The target is methylcobalamin:coenzyme M methyltransferase, methanol-specific, from Desulfosporosinus sp. I2.

Target sequence: MSALLPMRFFLLGIEKMSKLFFTNPDVVHRACEVSLETCIRYAQAIIDVGLTPTISEPMSSCTVVSPKHFREFGAPYLQKLVQYITSKGKSVTMHICGKTEKIWEDIVAMGVAGFSVDNVVNLQKCKEQIGDRVKILGHVDPSAVMYAGTPADVREAVIKCVQQAWDSPKGYVIMSGCSLPVETPLRNIEAMMDAAREIGYPIEPEKLDKMLR

Starting minibinder: MLPIDLLSLHIFLGPDGLSTGVSPNAEAFSDKPVEEMTDEEFTELLKEIKKRIEEENKKNGFKVAEMVSIPFFG

Structure prediction before any mutation:
């Protein structure tokens, strides 16, 4: 069986998928099982060539799938994928698109080492609620700032992200809040790195305030 | 020109200095969807990705992360 069926099945759209949650939950579970088998095969291949798999999940956020449906149809299968990768000695970072606040505890319970947040998420609140258990990653706006902004816009956004999360107990990684557009200007990528260098280590919160003036 | 379609830029700032990377999507390196690949095609794609990461790490002032993202249904 090729890997095509589970991916194409879930391309039916949100409206049709939502109906299946109620009318045919067994079909959804079977699709998730096939998807999991496929993802494990991908993870194994990635590990075998000496790379580390990460997980991105574009459809399970509270803006697409209710927390109840995430707990029934998402979390159990994602947890099994996380456990597989961890069993191979790799630490897992997971990114979930959209508003995730209502599922943050479920994400932690899966055993991820890090959680990458979308730019719409309140970074400080995420750090405060789960940062003692997972690394927090994010979340400069990939479109309005990294793609369409200026180097100065990027610098400001980086400093503001660091202000919110620099002290997260399990660590903080500055990064874009989601995938960068293909033609993101290199000058803005360099501006992000330059801002990190200017901030420096160890992080001095009072310095961050002055850098924004 | 940046040669890869970036998923995210990783920047670590810690006691050993600045460490950076880019986490490419496997599909950005291929003409067809990953789900249409044979196991052999996917393995060759991953070897190409790893080779490209190694090449970029030799040329650039930042380190590309040795990671590949798996899109999962949810």

All structures and effects on binding described here are computational predictions, not measurements.

The first candidate carries E36P, in a binder loop where Glu36 rests against target Leu4 and forms a salt bridge with target Arg8. The modelled interaction gets weaker. Proline only grazes Leu4 and has no charge to offer Arg8, so the missing ion pair is a likely cause.

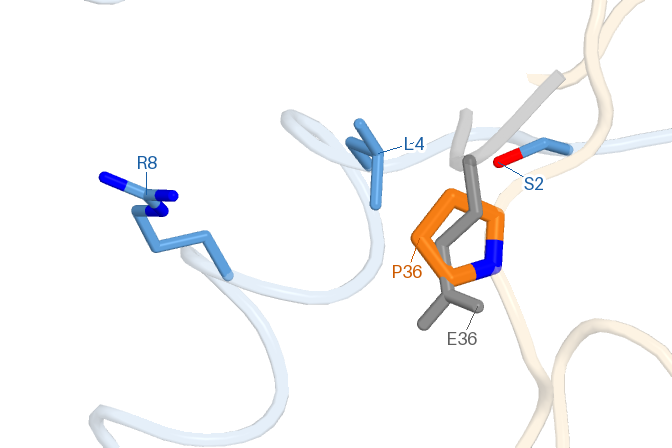
E36P beside target Ser2, Leu4 and Arg8, with the old side chain in gray, the new one in orange and target residues in blue. Only one of the repeated predictions is pictured each time, with dashes for its possible hydrogen bonds; some don't hold up in repeat predictions, and the text doesn't count them.

Again from the starting design, E36P+K50E+F62M combines that proline with two other changes. The binder's helical Lys50 hydrogen-bonds to the backbone of target Val49 and lies against target Leu51, while its loop residue Phe62 contacts target Met193. The modelled interaction becomes much weaker, and the binder cannot be placed reliably. Proline alone costs less, so the added changes probably contribute, though their shares are unknown.

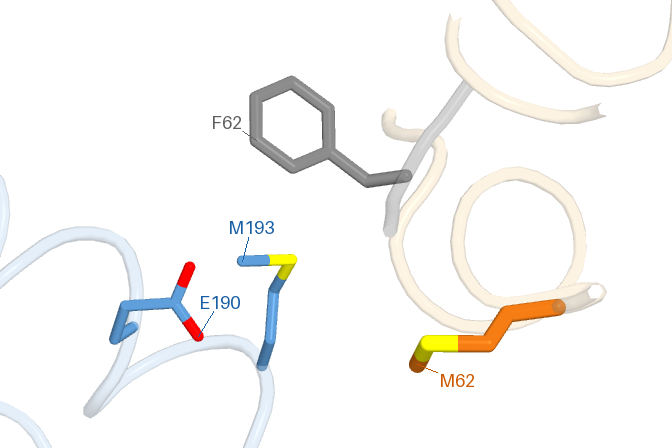
F62M near target Glu190 and Met193, with the variant laid onto the earlier pose.

K50Y changes only the lysine that meets target Val49 and Leu51. This weakens the modelled interaction. Tyrosine still touches Leu51, but the hydrogen bond disappears, as does binder Glu66's contact with Leu51. A rigid ring probably cannot reach the backbone carbonyl as lysine's flexible, amine-tipped chain does.

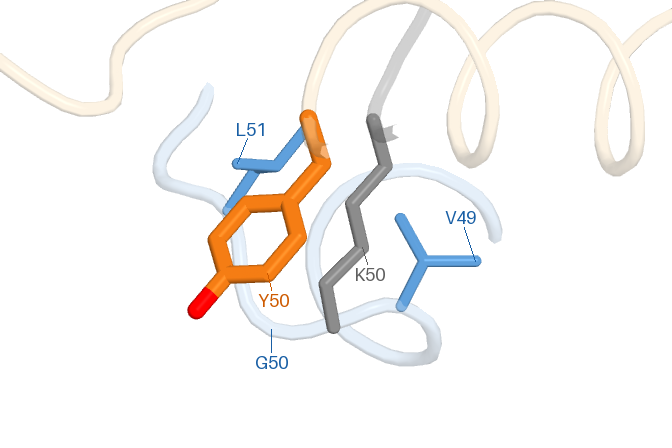
K50Y with target Val49, Gly50 and Leu51.

L18A+S23D+F73Y alters three binder loop positions. Leu18 sits against target Ala196 and Arg197, Ser23 has no regular partner, and Phe73 contacts target Phe10 and Cys32. The modelled interaction comes out weaker. The binder shifts, Ala18 and Tyr73 hold no lasting contacts, and Asp23 just brushes target Ser179. Losing two hydrophobic contact points may outweigh the new contacts from binder Asn60 and Phe62 to target Met193 and Arg197.

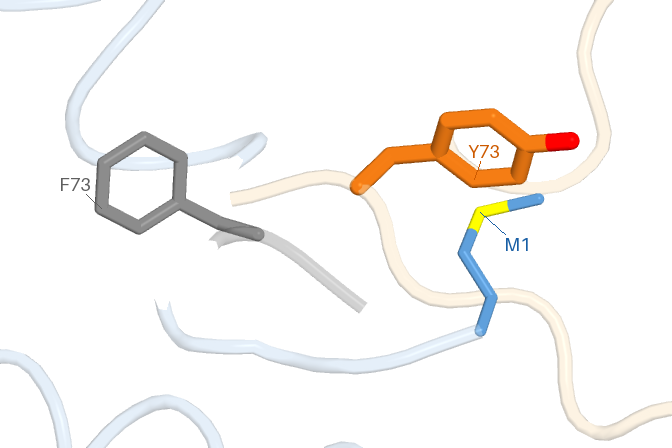
F73Y near target Met1, with the old binder laid onto the new pose.

With K50F, phenylalanine replaces the lysine that bonds to target Val49 and leans on Leu51. The modelled interaction weakens sharply, leaving no trustworthy pose. Like the tyrosine result, this suggests that hydrophobic bulk cannot substitute for lysine's hydrogen bond, although the contacts do not explain why phenylalanine costs more.

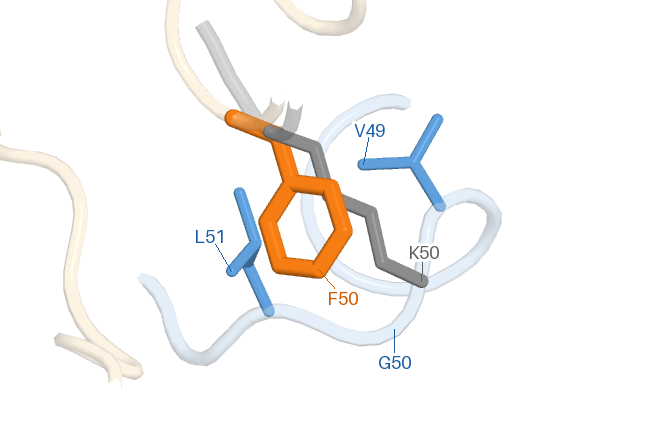
K50F with target Val49, Gly50 and Leu51.

L6F enlarges a binder loop residue that contacts target Leu180. The modelled interaction is essentially unchanged, and the starting design stays in place. Phe6 finds no consistent partner, while binder Ile4 picks up target Val182, perhaps exchanging one hydrophobic contact for another.

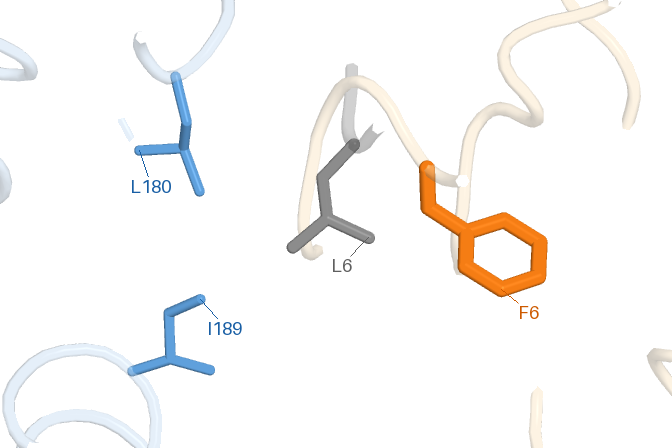
L6F near target Leu180 and Ile189.

F73V shrinks the binder's penultimate residue, whose ring touches target Phe10 and Cys32. The modelled interaction gets stronger, making this the best design so far and the base for further changes. Val73 nestles against the target helix at Ser35 and Thr38 and forms a backbone hydrogen bond with target Met7. Binder Ile70, Pro71 and Phe72 gain target Leu81, Tyr42 and Pro58 respectively, though Ile70 and Phe72 give up some earlier contacts. A compact side chain seems to let the whole tail settle more snugly.

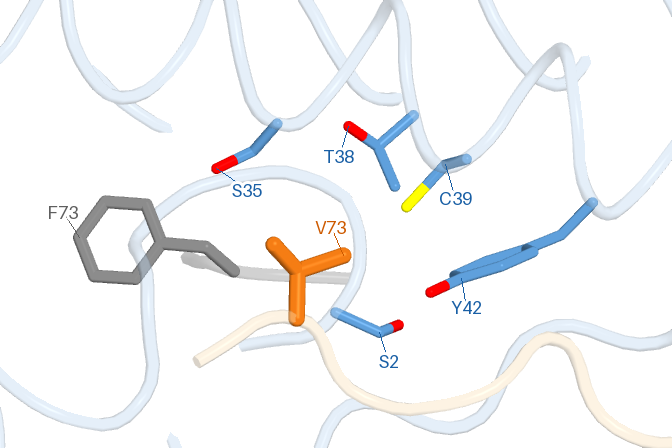
F73V among target Ser2, Ser35, Thr38, Cys39 and Tyr42, with the old binder laid onto the new pose.

The next candidate adds P3K at a binder loop position with no persistent target contact. The modelled interaction is much weaker. Lys3 finds no partner either, yet the tail loses its new contacts with target Leu81, Tyr42 and Pro58, while other contacts form at Ile46, Leu51 and Thr52. Proline may help restrain the binder, but nothing local explains the loss.

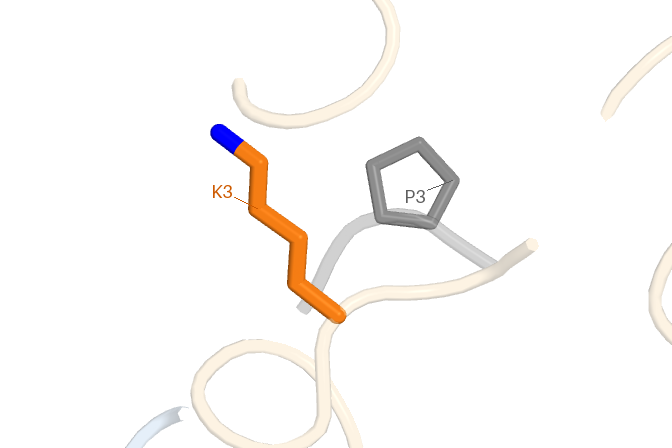
P3K, with no target residue close enough to draw.

E35P replaces a binder loop glutamate that only skims target Tyr42. Here the modelled interaction weakens. Proline makes the same light contact, but binder Val73 leaves target Ser35 and Thr38, and binder Ile70 leaves target Leu81. Constraining this loop may indirectly unsettle the tail.

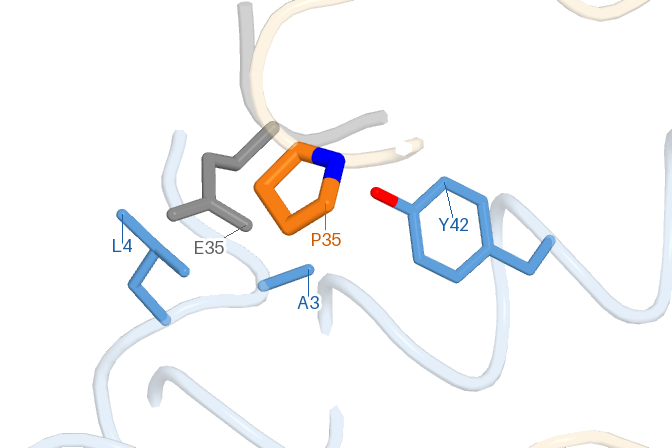
E35P near target Ala3, Leu4 and Tyr42.

L18Q+D39L+M67K spans a binder loop, helix and strand. Leu18 contacts target Arg197, Asp39 forms a salt bridge with target Arg41, and Met67 rests on target Thr54. Together the changes make the modelled interaction far weaker. Gln18 hydrogen-bonds to the target backbone at Ala196, Leu39 meets target Arg41 and Tyr42, and Lys67 touches target Thr52 and Thr54. These contacts apparently cannot offset losing the salt bridge and the tail's hold on target Tyr42 and Leu81, though no single change can be blamed.

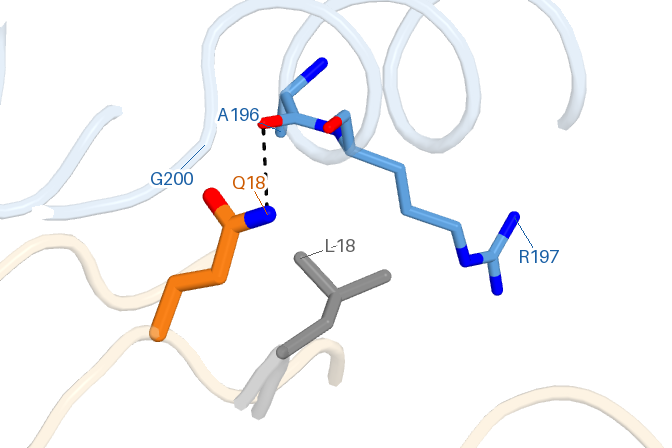
L18Q with target Ala196, Arg197 and Gly200.

In L18F+V68G+G74Y, the leucine touching target Arg197 changes along with two backbone-bonding residues. Binder Val68 pairs with target Thr52 and Thr54 and contacts Ile46, while the binder's terminal Gly74 bonds to target Arg8. A weaker modelled interaction results. Phe18 has no stable contact, Tyr74 reaches target Met7 and keeps a bond to Arg8, and Gly68 keeps the pairing but loses Ile46. Glycine generally suits strands poorly, which may be part of the cost.

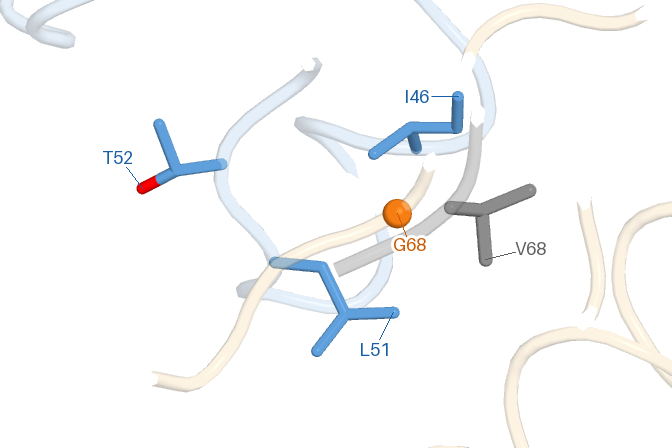
V68G beside target Ile46, Leu51 and Thr52.

G61W puts a large ring on a binder loop glycine that has no regular target contact. The modelled interaction gets much weaker, even though tryptophan reaches target Leu186, Glu190 and Met193. The contacts do not account for this, but the loop may need a backbone shape that glycine adopts most easily.

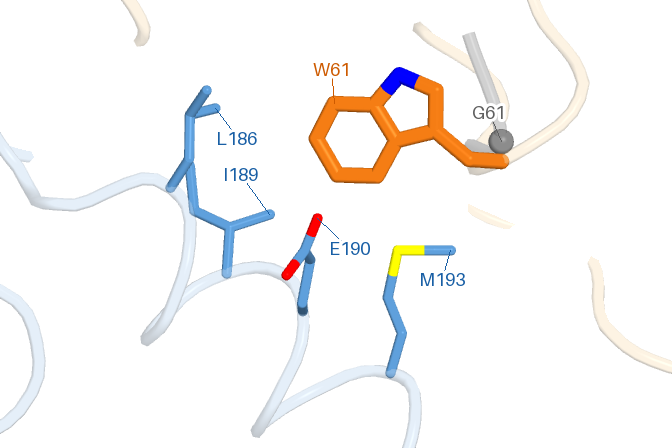
G61W against target Leu186, Ile189, Glu190 and Met193.

S8Y+L13F+G14I enlarges three binder loop residues. Ser8 lightly touches target Met175 and Ser176, Leu13 lies on target Gly200, and Gly14 grazes target Tyr201. This candidate has a weaker modelled interaction. In a shifted pose, Tyr8 holds nothing, Phe13 and Ile14 only brush the target strand around Val173, and binder Leu7 loses its backbone bond to target Leu180. The combined bulk may be hard to accommodate.

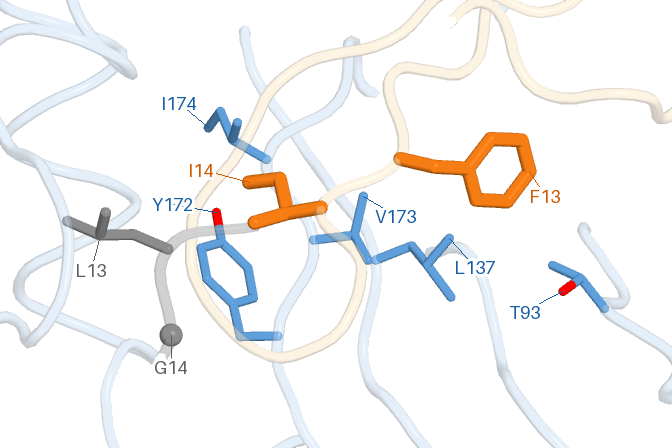
L13F+G14I near target Thr93, Leu137, Tyr172, Val173 and Ile174, with the old binder laid onto the new pose.

G14T+F42Y+S69N also changes the glycine beside target Tyr201. In addition, it alters the binder's helical Phe42, which lies on target Tyr42, Ala45 and Ile46, and its strand residue Ser69, which hydrogen-bonds to target Thr54. The modelled interaction strengthens, and all three changes are carried forward in the best design so far. Thr14 has no lasting contact, and the binder's new Tyr42 keeps the same three partners. Asn69 retains Thr54 and adds a hydrogen bond to the backbone of target Ser56. Binder Leu9 gains target Met193, although nearby loop residues lose hold of target Leu180, Arg197 and Tyr201. Asparagine's extra bond is a plausible contributor, but its effect is not isolated.

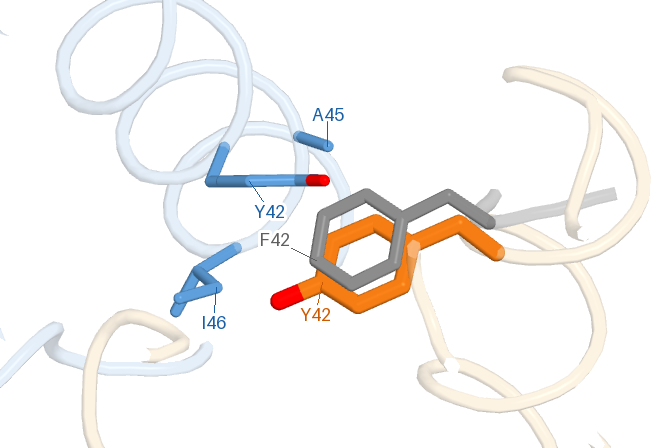
The binder's F42Y against target Tyr42, Ala45 and Ile46.

L7I moves the branch point of a binder loop side chain that now rests on target Gly200. The modelled interaction turns weaker. The pose shifts, Ile7 has no steady partner, and binder Leu9 loses target Met193. Branching closer to the backbone may disturb how this loop lies on the target.

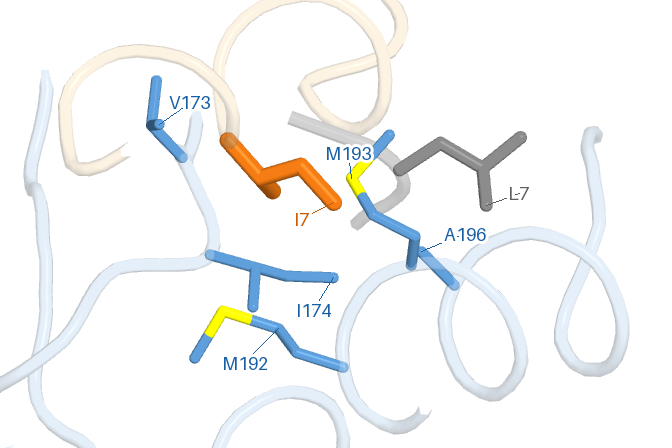
L7I near target Val173, Ile174, Met192, Met193 and Ala196, with the old binder laid onto the new pose.

P71S replaces the binder tail proline that contacts target Tyr42. It leaves the modelled interaction weaker. Serine hydrogen-bonds to target Ser56, but the binder moves and its tail loses target Leu81, Pro58 and the backbone bond to Met7. Proline's rigidity probably holds the neighbouring residues in position, which new contacts elsewhere do not make up for.

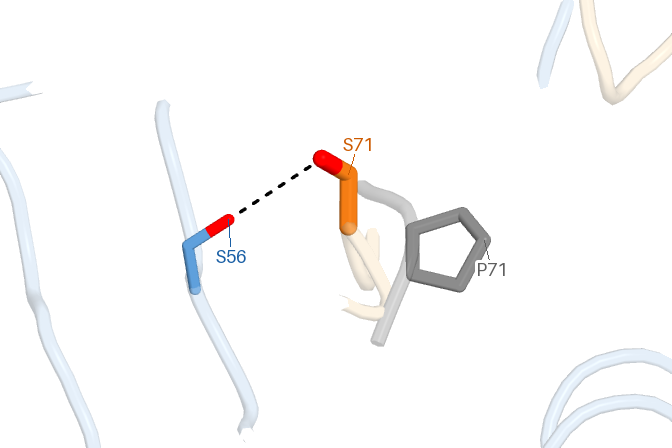
P71S beside target Ser56, with the old binder laid onto the new pose.

L2K+P3K+F62E introduces three charges into binder loops. Leu2 and Pro3 just touch target Tyr201, and Phe62 rests on target Met193. The modelled interaction weakens greatly. None of the new residues keeps a target contact, and in the shifted pose binder Glu66 and Val68 lose their backbone bonds to target Thr52. Glutamate is a poor match for methionine, but P3K alone was costly in an earlier design, so the cause remains uncertain.

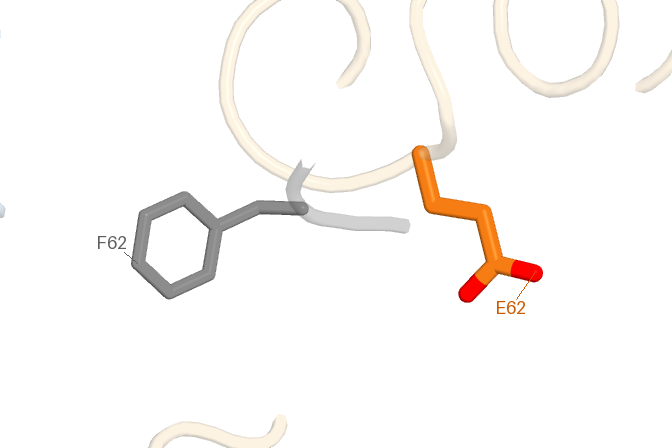
F62E, with the old binder laid onto the new pose and no target residue close enough to draw.

L18I changes a binder loop leucine that by now only brushes target Ile189. The modelled interaction gets weaker. Yet Ile18 contacts target Ala196 and Arg197, binder Leu7 regains its backbone bond to target Leu180, and binder Leu13 reaches target Ile174 and Ile203. These gains leave the outcome unexplained.

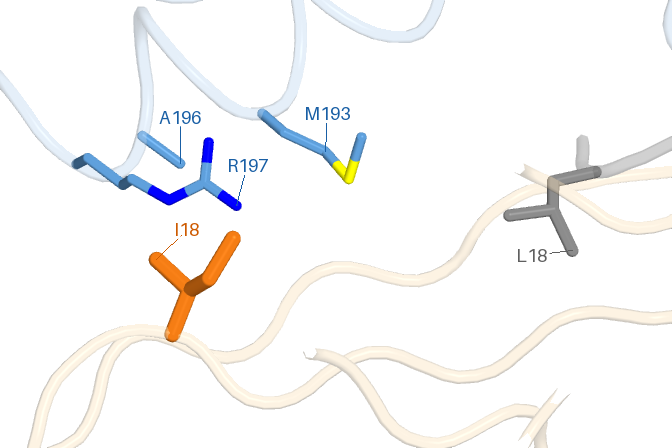
L18I with target Met193, Ala196 and Arg197, with the old binder laid onto the new pose.

The best design overall carries G14T+F42Y+S69N+F73V. Its modelled interaction is much stronger than that of the starting design, and its interface is predicted with confidence.

Final sequence: MLPIDLLSLHIFLTPDGLSTGVSPNAEAFSDKPVEEMTDEEYTELLKEIKKRIEEENKKNGFKVAEMVNIPFVG

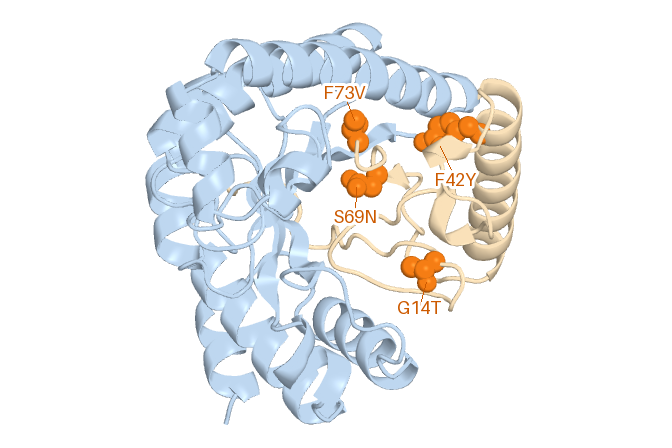
The final complex, with the target in pale blue, the binder in pale orange and the changed side chains as orange spheres.

For this target, the predictions favor a binder strand at positions 66 to 69 that pairs with target Thr52 and Thr54, with a polar residue such as Asn69 reaching toward target Ser56. The tail beyond it does best with hydrophobic Ile70 and Phe72, a rigid Pro71 and a compact Val73 against target Ser35 and Thr38. On the binder helix, an aromatic ring at 42 and Leu46 cover target Ala45 and Ile46, while Lys50 supplies a hydrogen bond to the target backbone. Binder Leu9, Ile11 and Phe62 provide a hydrophobic surface for target Met193.

The predictions disfavor aromatic rings at binder position 50, proline at 35 or 36, lysine at 3, tryptophan at 61, and isoleucine in place of Leu7 or Leu18. Added contacts alone are a poor guide, and a change is best judged by whether the strand and tail also stay seated.